# Changing an antibody interface against a phage baseplate protein

An arginine reaches out from a strand of the target, and in the starting model the antibody surrounds it with a proline, a histidine, a tyrosine and an aspartate. The target is a cyanophage baseplate Pam3 plug gp18 domain-containing protein from Acetobacteraceae, possibly just one domain of it. The structures and outcomes here are all computed, with no binding measurements behind them.

Target: MSLYTIPLSATAPQTVTATLSGQSCTIDLDWRPQYGLFMSVTLNGNTLCSGRLCLNDTPIIRRVGTALPGDLYFHDTQGNADPELSGLGTRWELIFNTEIS

Starting antibody Fv: VH: EVQLQESGPSLVKPSQTLSLTCSVTGDSITYFLWSWIRKFPGNKLEYMGYIDYKGSTNYHPSLKSRISITRDTSKNQHYLQLSSVTTEDTATYYCANEPLDYWGEGTLVTVSA VL: DIVLTQSPATLSVTPGDSVSLSCRASQSVSNYLHWYQQKSHESPRLLIKYISIRMSGIPSRFSGSGSGTDFTLSINSVETEDFGMYFCQQDVSNPPTFGGGTKLEIK

Modelled complex:
Amino acid sequence: MSLYTIPLSATAPQTVTATLSGQSCTIDLDWRPQYGLFMSVTLNGNTLCSGRLCLNDTPIIRRVGTALPGDLYFHDTQGNADPELSGLGTRWELIFNTEIS
Amino acid sequence: EVQLQESGPSLVKPSQTLSLTCSVTGDSITYFLWSWIRKFPGNKLEYMGYIDYKGSTNYHPSLKSRISITRDTSKNQHYLQLSSVTTEDTATYYCANEPLDYWGEGTLVTVSA
Amino acid sequence: DIVLTQSPATLSVTPGDSVSLSCRASQSVSNYLHWYQQKSHESPRLLIKYISIRMSGIPSRFSGSGSGTDFTLSINSVETEDFGMYFCQQDVSNPPTFGGGTKLEIK
């Protein structure tokens, strides 16, 4: 299986710890009402990305050669809109895909 | 790490256009929202506006008639233009990402005859 | 525009003192209230987000509290590196706005 859904609450700020490909990831989500949803990702204490704007079906980390084999993105289950706070974890699912990098 | 550096002239005459460049290293500008903030003499900070990932802009209403924020993704730069400047536009100008956690060093622009 | 009023305008203290900086909003900003530090000759640095969440690397002597319209930044046992300007900022509505700042200076 190459797609994994990471459970989220419809709240911000939010920090989620997930085991992705056997490694501990910390995912920080910030909501700014004027701008949208932002993500920072830390893998085993090392920052992979910070302050990345979260867009629908758009890989977030987008870096080659990291120790994380895959990338994260949000998917709108009801259309093609970018993530909004009230729908995190339901309408917009956070997906880890091991087949993209 | 993301690093930002403002550049442009430090002295501009009244009625001219102030033009500044923000050069970004460490990440692609297409993955952020980019904003300009200025600090007046007397330490007042003013949010000027931003450009989003689609190239769309949102400006402070008091500046809307004079401000332009643009970008060049191939150079990894974004730009501020402020037209018809007066001495009241003298300030230190910063570029920053949203959510305002990476800031450039700032550049002082003085508007005087 | 949401006006953020900071008081006092200046705090003169000796290192080791504990201080509180006030930020009052003209209307509710919910939890979208953030604090910035700006030392002399430096750019603003995001210190605390969402009222009370310290950014990575910010010492625990900094803490934030408040709700709605009244917010406080507290510094326990001020150190010499803490002198400078402190700004609160809201981004609940457009345009985002900053407070007028509090200057923390050595007595």

Numbering runs sequentially along each chain.

Round 1. Light-chain Tyr50Gly removes a CDR-L2 ring that rests against target Pro13 and Asp30 and hydrogen-bonds to Arg32 and the Trp31 backbone. The change is predicted to be neutral, and the start remains the running best. Glycine makes no lasting contact, and light-chain Asn94 stops packing against target Gln34. The contacts do not explain why these losses cost so little.

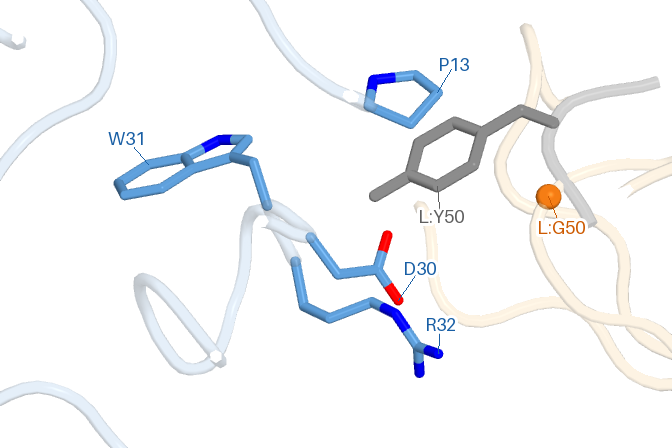
Light-chain Tyr50Gly, with the old side chain in gray, the new residue in orange, and target Pro13, Asp30, Trp31 and Arg32 in blue. Throughout, dashed lines are the polar contacts of just the one model drawn; only those that persist from model to model count as bonds in the text.

Round 2. Light-chain Asp91Gln takes the charge off a CDR-L3 residue that forms a salt bridge with target Arg32. It scores level with the running best and is set aside. Glutamine hydrogen-bonds to Arg32 and lies against both it and Tyr35, which suggests a neutral partner can stand in for the charge.

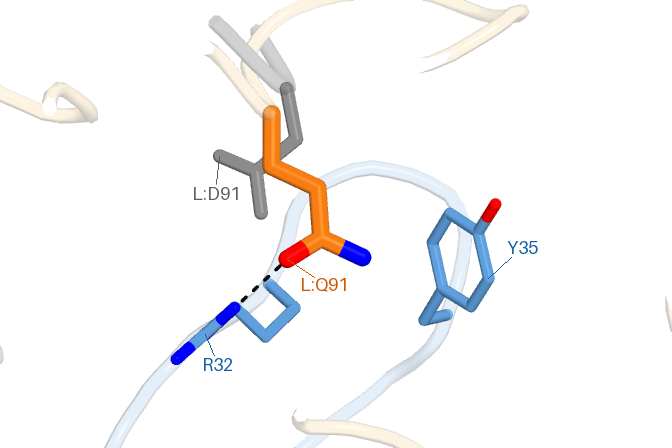
Light-chain Asp91Gln beside target Arg32 and Tyr35.

Round 3. Light-chain Asp91Asn replaces the same salt-bridging aspartate with an amide of similar size. This is predicted to weaken binding, so aspartate stays. Asparagine touches target Arg32 without a hydrogen bond, and light-chain His34 loses its contact with that arginine. Perhaps an uncharged side chain needs glutamine's extra reach to bond here.

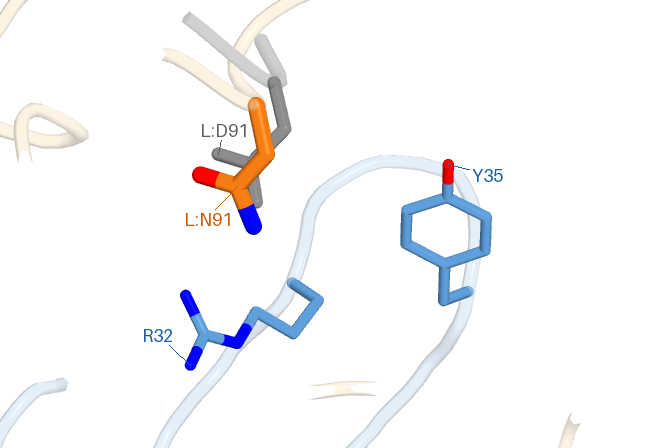
Light-chain Asp91Asn beside target Arg32 and Tyr35.

Round 4. Heavy-chain Tyr50Thr shrinks a CDR-H2 residue that sits against target Tyr35. The modelled interface holds steady, and the running best stands. Threonine still reaches Tyr35, so a full ring seems unnecessary.

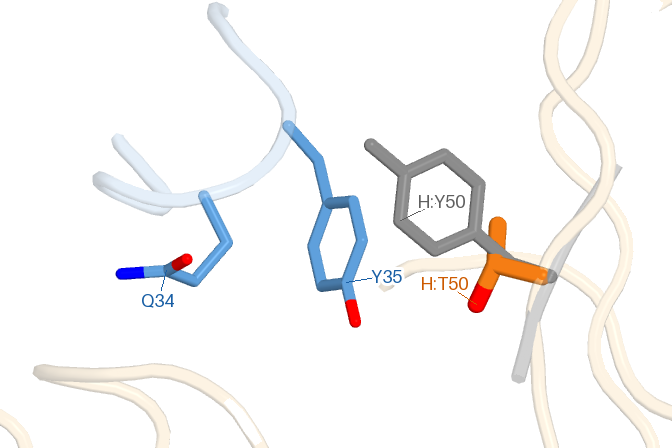
Heavy-chain Tyr50Thr near target Gln34 and Tyr35.

Round 5. Light-chain Ser93Gln lengthens a CDR-L3 side chain that only grazes target Gln34. It is expected to make little difference and is not kept. Glutamine's contact is just as faint, so the added length apparently finds no partner.

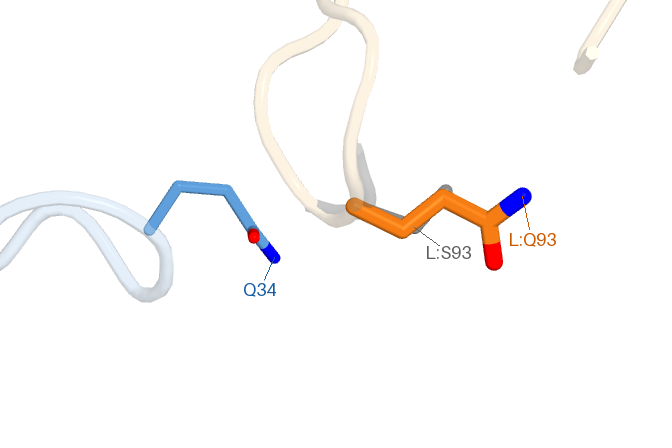
Light-chain Ser93Gln next to target Gln34.

Round 6. Light-chain Asn31Tyr puts a ring in CDR-L1, where asparagine brushes target Ala12 and Pro13. The design scores below the running best and is dropped. Tyrosine hydrogen-bonds to the Ala12 backbone and leans on Pro13, gains that leave the decline unexplained.

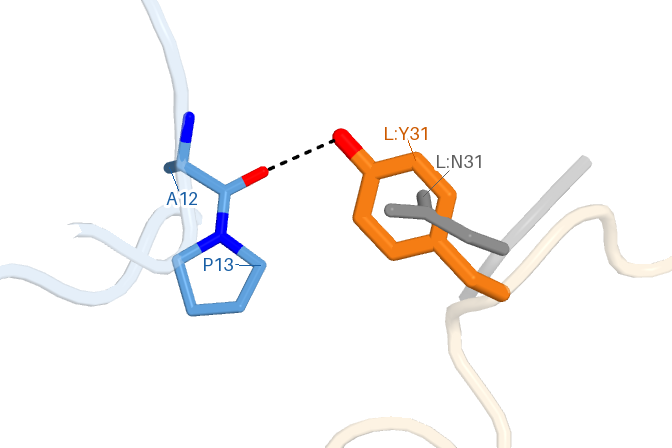
Light-chain Asn31Tyr alongside target Ala12 and Pro13.

Round 7. Heavy-chain Tyr31Ala strips away a CDR-H1 ring that lies against target Arg62. The modelled interface deteriorates, and tyrosine is retained. Alanine's backbone hydrogen-bonds to that of target Leu53, but the Arg62 contact is gone. A broad ring probably covers arginine's long side chain in a way a methyl group cannot.

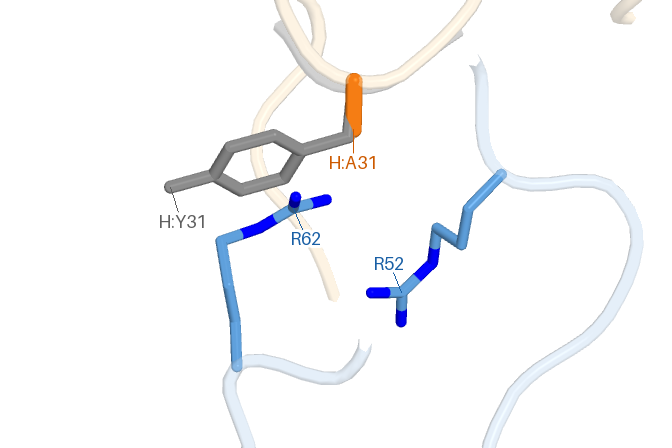
Heavy-chain Tyr31Ala with target Arg52 and Arg62.

Round 8. Heavy-chain Leu33Ile reshapes a CDR-H1 residue nestled against target Tyr35, Phe38 and Leu53. The change is predicted to be beneficial and is carried into a new running best. Isoleucine keeps Tyr35 and Leu53 but gives up Phe38, while heavy-chain Asp27 now packs against target Arg62. Branching closer to the backbone may fit this hydrophobic patch better or help settle the loop.

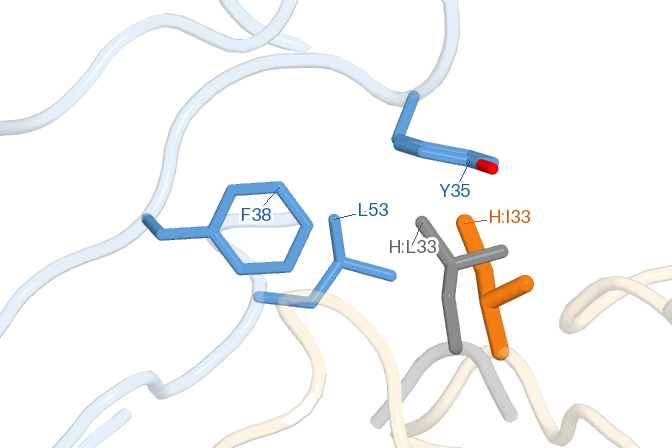
Heavy-chain Leu33Ile among target Tyr35, Phe38 and Leu53.

Round 9. Heavy-chain Asp101Pro alters a CDR-H3 residue that, in the running best, hydrogen-bonds to target Ser50. The change is expected to hurt and is discarded. Proline only skims Ser50 and Gly51. Its side chain cannot hydrogen-bond and its ring constrains the backbone, and either could account for the result.

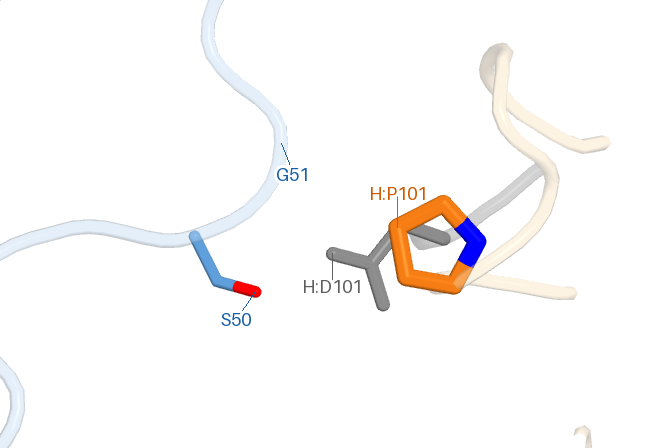
Heavy-chain Asp101Pro near target Ser50 and Gly51.

Round 10. Heavy-chain Tyr31Asp puts an acid in place of the ring, which now rests on target Thr58 as well as Arg62. It scores far below the running best, so tyrosine stays. Aspartate forms salt bridges with target Arg52 and Arg62, but the Thr58 contact disappears and heavy-chain Asp27 loses its own bridge to Arg62. The two acids may compete, and the alanine result also suggests that the ring itself matters.

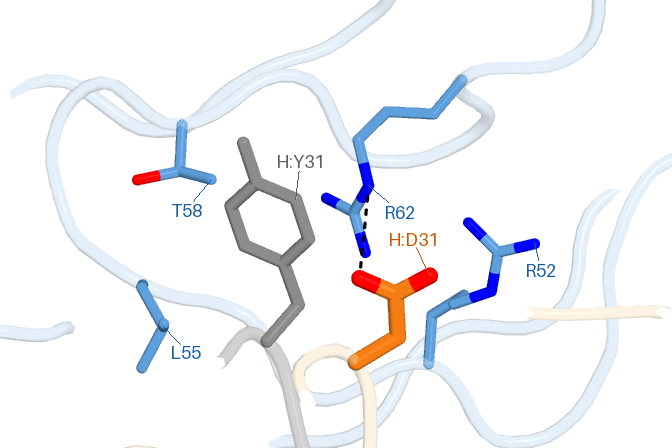
Heavy-chain Tyr31Asp with target Arg52, Leu55, Thr58 and Arg62.

Round 11. Light-chain Ser56Asp adds a charge in CDR-L2, where serine makes glancing contact with target Thr47. The prediction is neutral, and the change is left behind. Aspartate gains a hydrogen bond to Thr47, but a bond at the rim may be worth little more than the bonds to water it replaces.

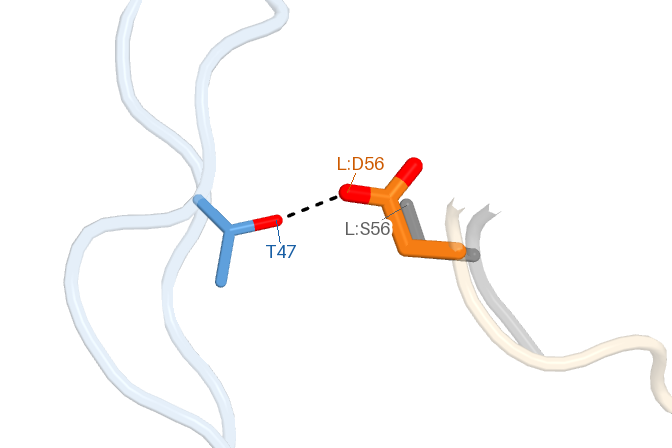
Light-chain Ser56Asp beside target Thr47.

Round 12. Heavy-chain Ile33Val trims a carbon from the side chain touching target Tyr35 and Leu53. This is predicted to be deleterious, and isoleucine remains. Valine holds Tyr35 but no longer reaches Leu53, and light-chain Asp91 and Ser93 lose their backbone hydrogen bonds to target Gln34. The position seems to need length as well as early branching.

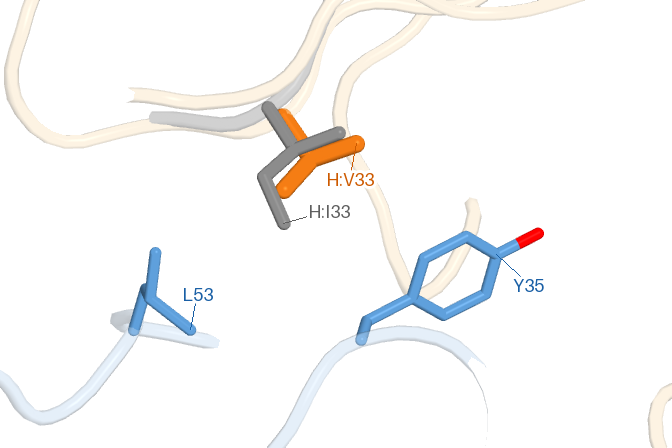
Heavy-chain Ile33Val facing target Tyr35 and Leu53.

Round 13. Heavy-chain Asp101Gln swaps the acid bonded to target Ser50 for a longer, neutral amide. The modelled interface improves, and this becomes the running best. Glutamine hydrogen-bonds to Ser50 too, so the contacts alone do not explain the gain. Unlike proline it preserves the bond, and it may do so with easier geometry than aspartate or without the cost of partly burying a charge.

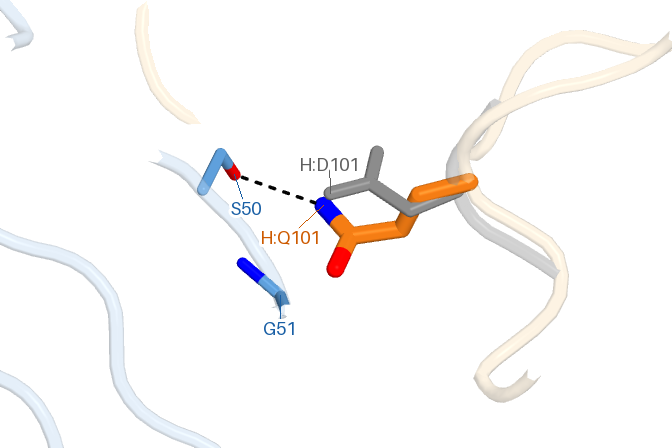
Heavy-chain Asp101Gln near target Ser50 and Gly51.

Round 14. Heavy-chain Pro99Arg changes a CDR-H3 proline tucked against target Arg32, Phe38 and Gly51. It is predicted to weaken binding greatly and is rejected. The model cannot place the arginine reliably, so its contacts are uncertain. A long, positive side chain is plausibly a poor fit in a snug spot beside Arg32.

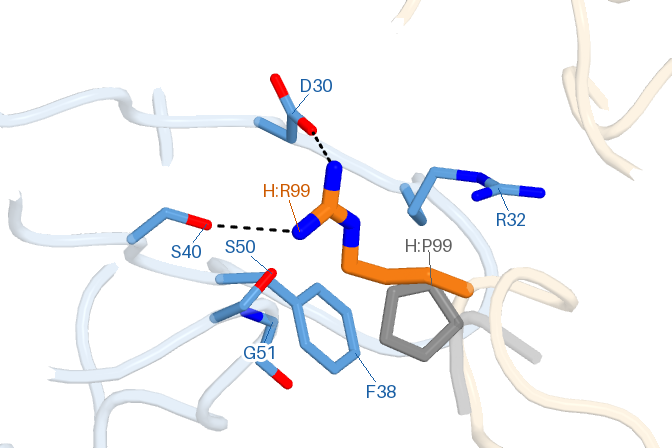
Heavy-chain Pro99Arg with target residues including Asp30, Arg32, Phe38 and Gly51.

Round 15. Heavy-chain Asp52Asn neutralizes a CDR-H2 residue with no consistent target contact. The design scores about the same as the running best, which stands. Asparagine makes no lasting contact either, so the charge here probably matters little.

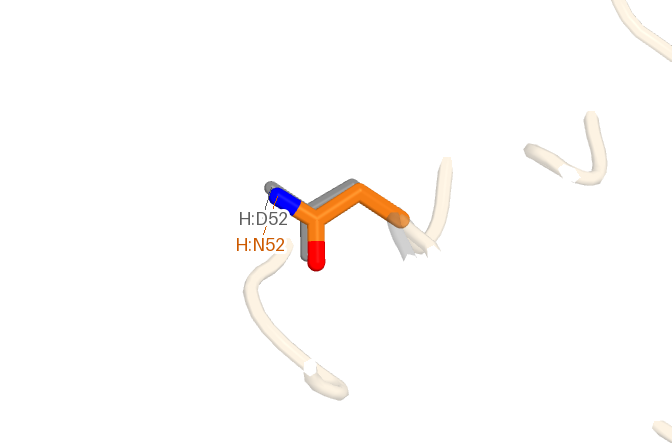
Heavy-chain Asp52Asn, with no target residue close enough to draw.

Round 16. Heavy-chain Tyr53Asp replaces a CDR-H2 ring that lies on target Leu53, Leu55 and Asp82 and hydrogen-bonds to that aspartate. The change is expected neither to help nor to hurt, and is not adopted. The new acid still touches both leucines but sits close to the like charge of Asp82. Heavy-chain Lys54 gains a salt bridge to Asp82, which may offset the repulsion.

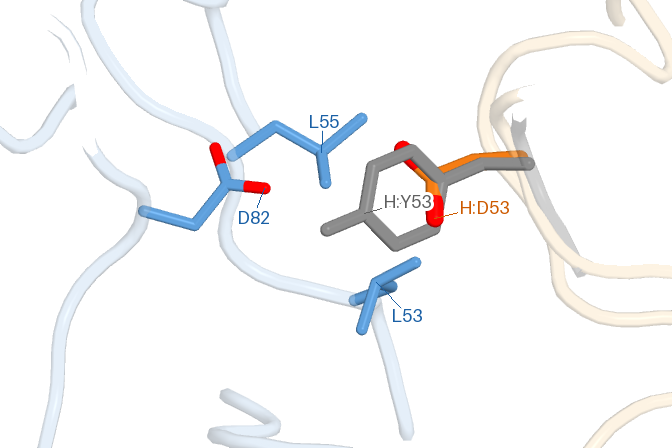
Heavy-chain Tyr53Asp with target Leu53, Leu55 and Asp82.

Round 17. Heavy-chain Pro99Leu puts a larger hydrophobic residue where proline meets target Arg32, Phe38 and Gly51. The modelled interface deteriorates sharply, and proline stays. Leucine keeps Arg32 and Phe38 but loses Gly51. Contacts shift across CDR-H1, where heavy-chain Asp27 loses its salt bridge to target Arg62. Since arginine also fares badly, proline's compact shape and rigid backbone probably matter more than hydrophobicity alone.

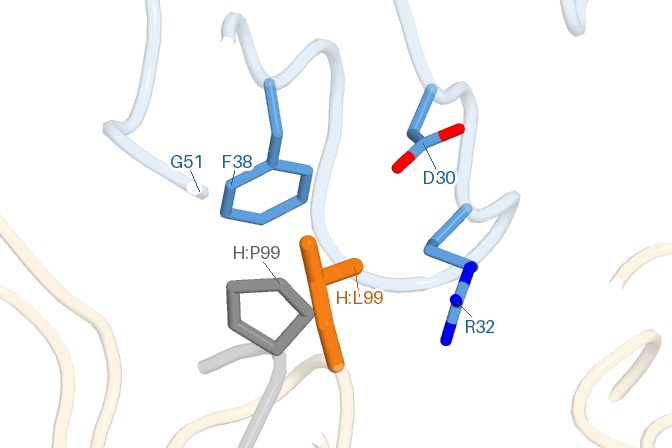
Heavy-chain Pro99Leu with target Asp30, Arg32, Phe38 and Gly51.

The best design overall carries heavy-chain Leu33Ile and Asp101Gln, with the light chain unchanged. It scores far above the start, and its interface is predicted with confidence.

Final antibody Fv: VH: EVQLQESGPSLVKPSQTLSLTCSVTGDSITYFIWSWIRKFPGNKLEYMGYIDYKGSTNYHPSLKSRISITRDTSKNQHYLQLSSVTTEDTATYYCANEPLQYWGEGTLVTVSA VL: DIVLTQSPATLSVTPGDSVSLSCRASQSVSNYLHWYQQKSHESPRLLIKYISIRMSGIPSRFSGSGSGTDFTLSINSVETEDFGMYFCQQDVSNPPTFGGGTKLEIK

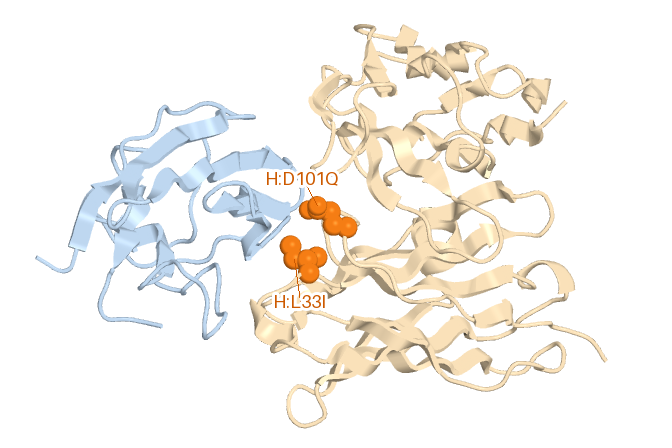
The final complex, with the target in pale blue, the antibody in pale orange and the side chains that differ from the start as orange spheres.

For this target, the predictions favor closely fitting heavy-chain residues: compact Pro99 against target Arg32, Phe38 and Gly51, isoleucine at 33 spanning target Tyr35 and Leu53, and the Tyr31 ring over target Thr58 and Arg62. They also favor a neutral hydrogen-bonding glutamine at heavy-chain 101 for target Ser50. At light-chain 91, target Arg32 is best served by a salt bridge from aspartate or a hydrogen bond from glutamine. Tyr50 on either chain and heavy-chain Tyr53 each tolerate the smaller replacement tried, despite their contacts.

The predictions argue against bulkier residues at heavy-chain 99, alanine or aspartate at heavy-chain 31, valine at heavy-chain 33 and proline at heavy-chain 101. On the light chain, they disfavor asparagine at 91 and tyrosine at 31. An added salt bridge or hydrogen bond does not by itself bring stronger predicted binding here.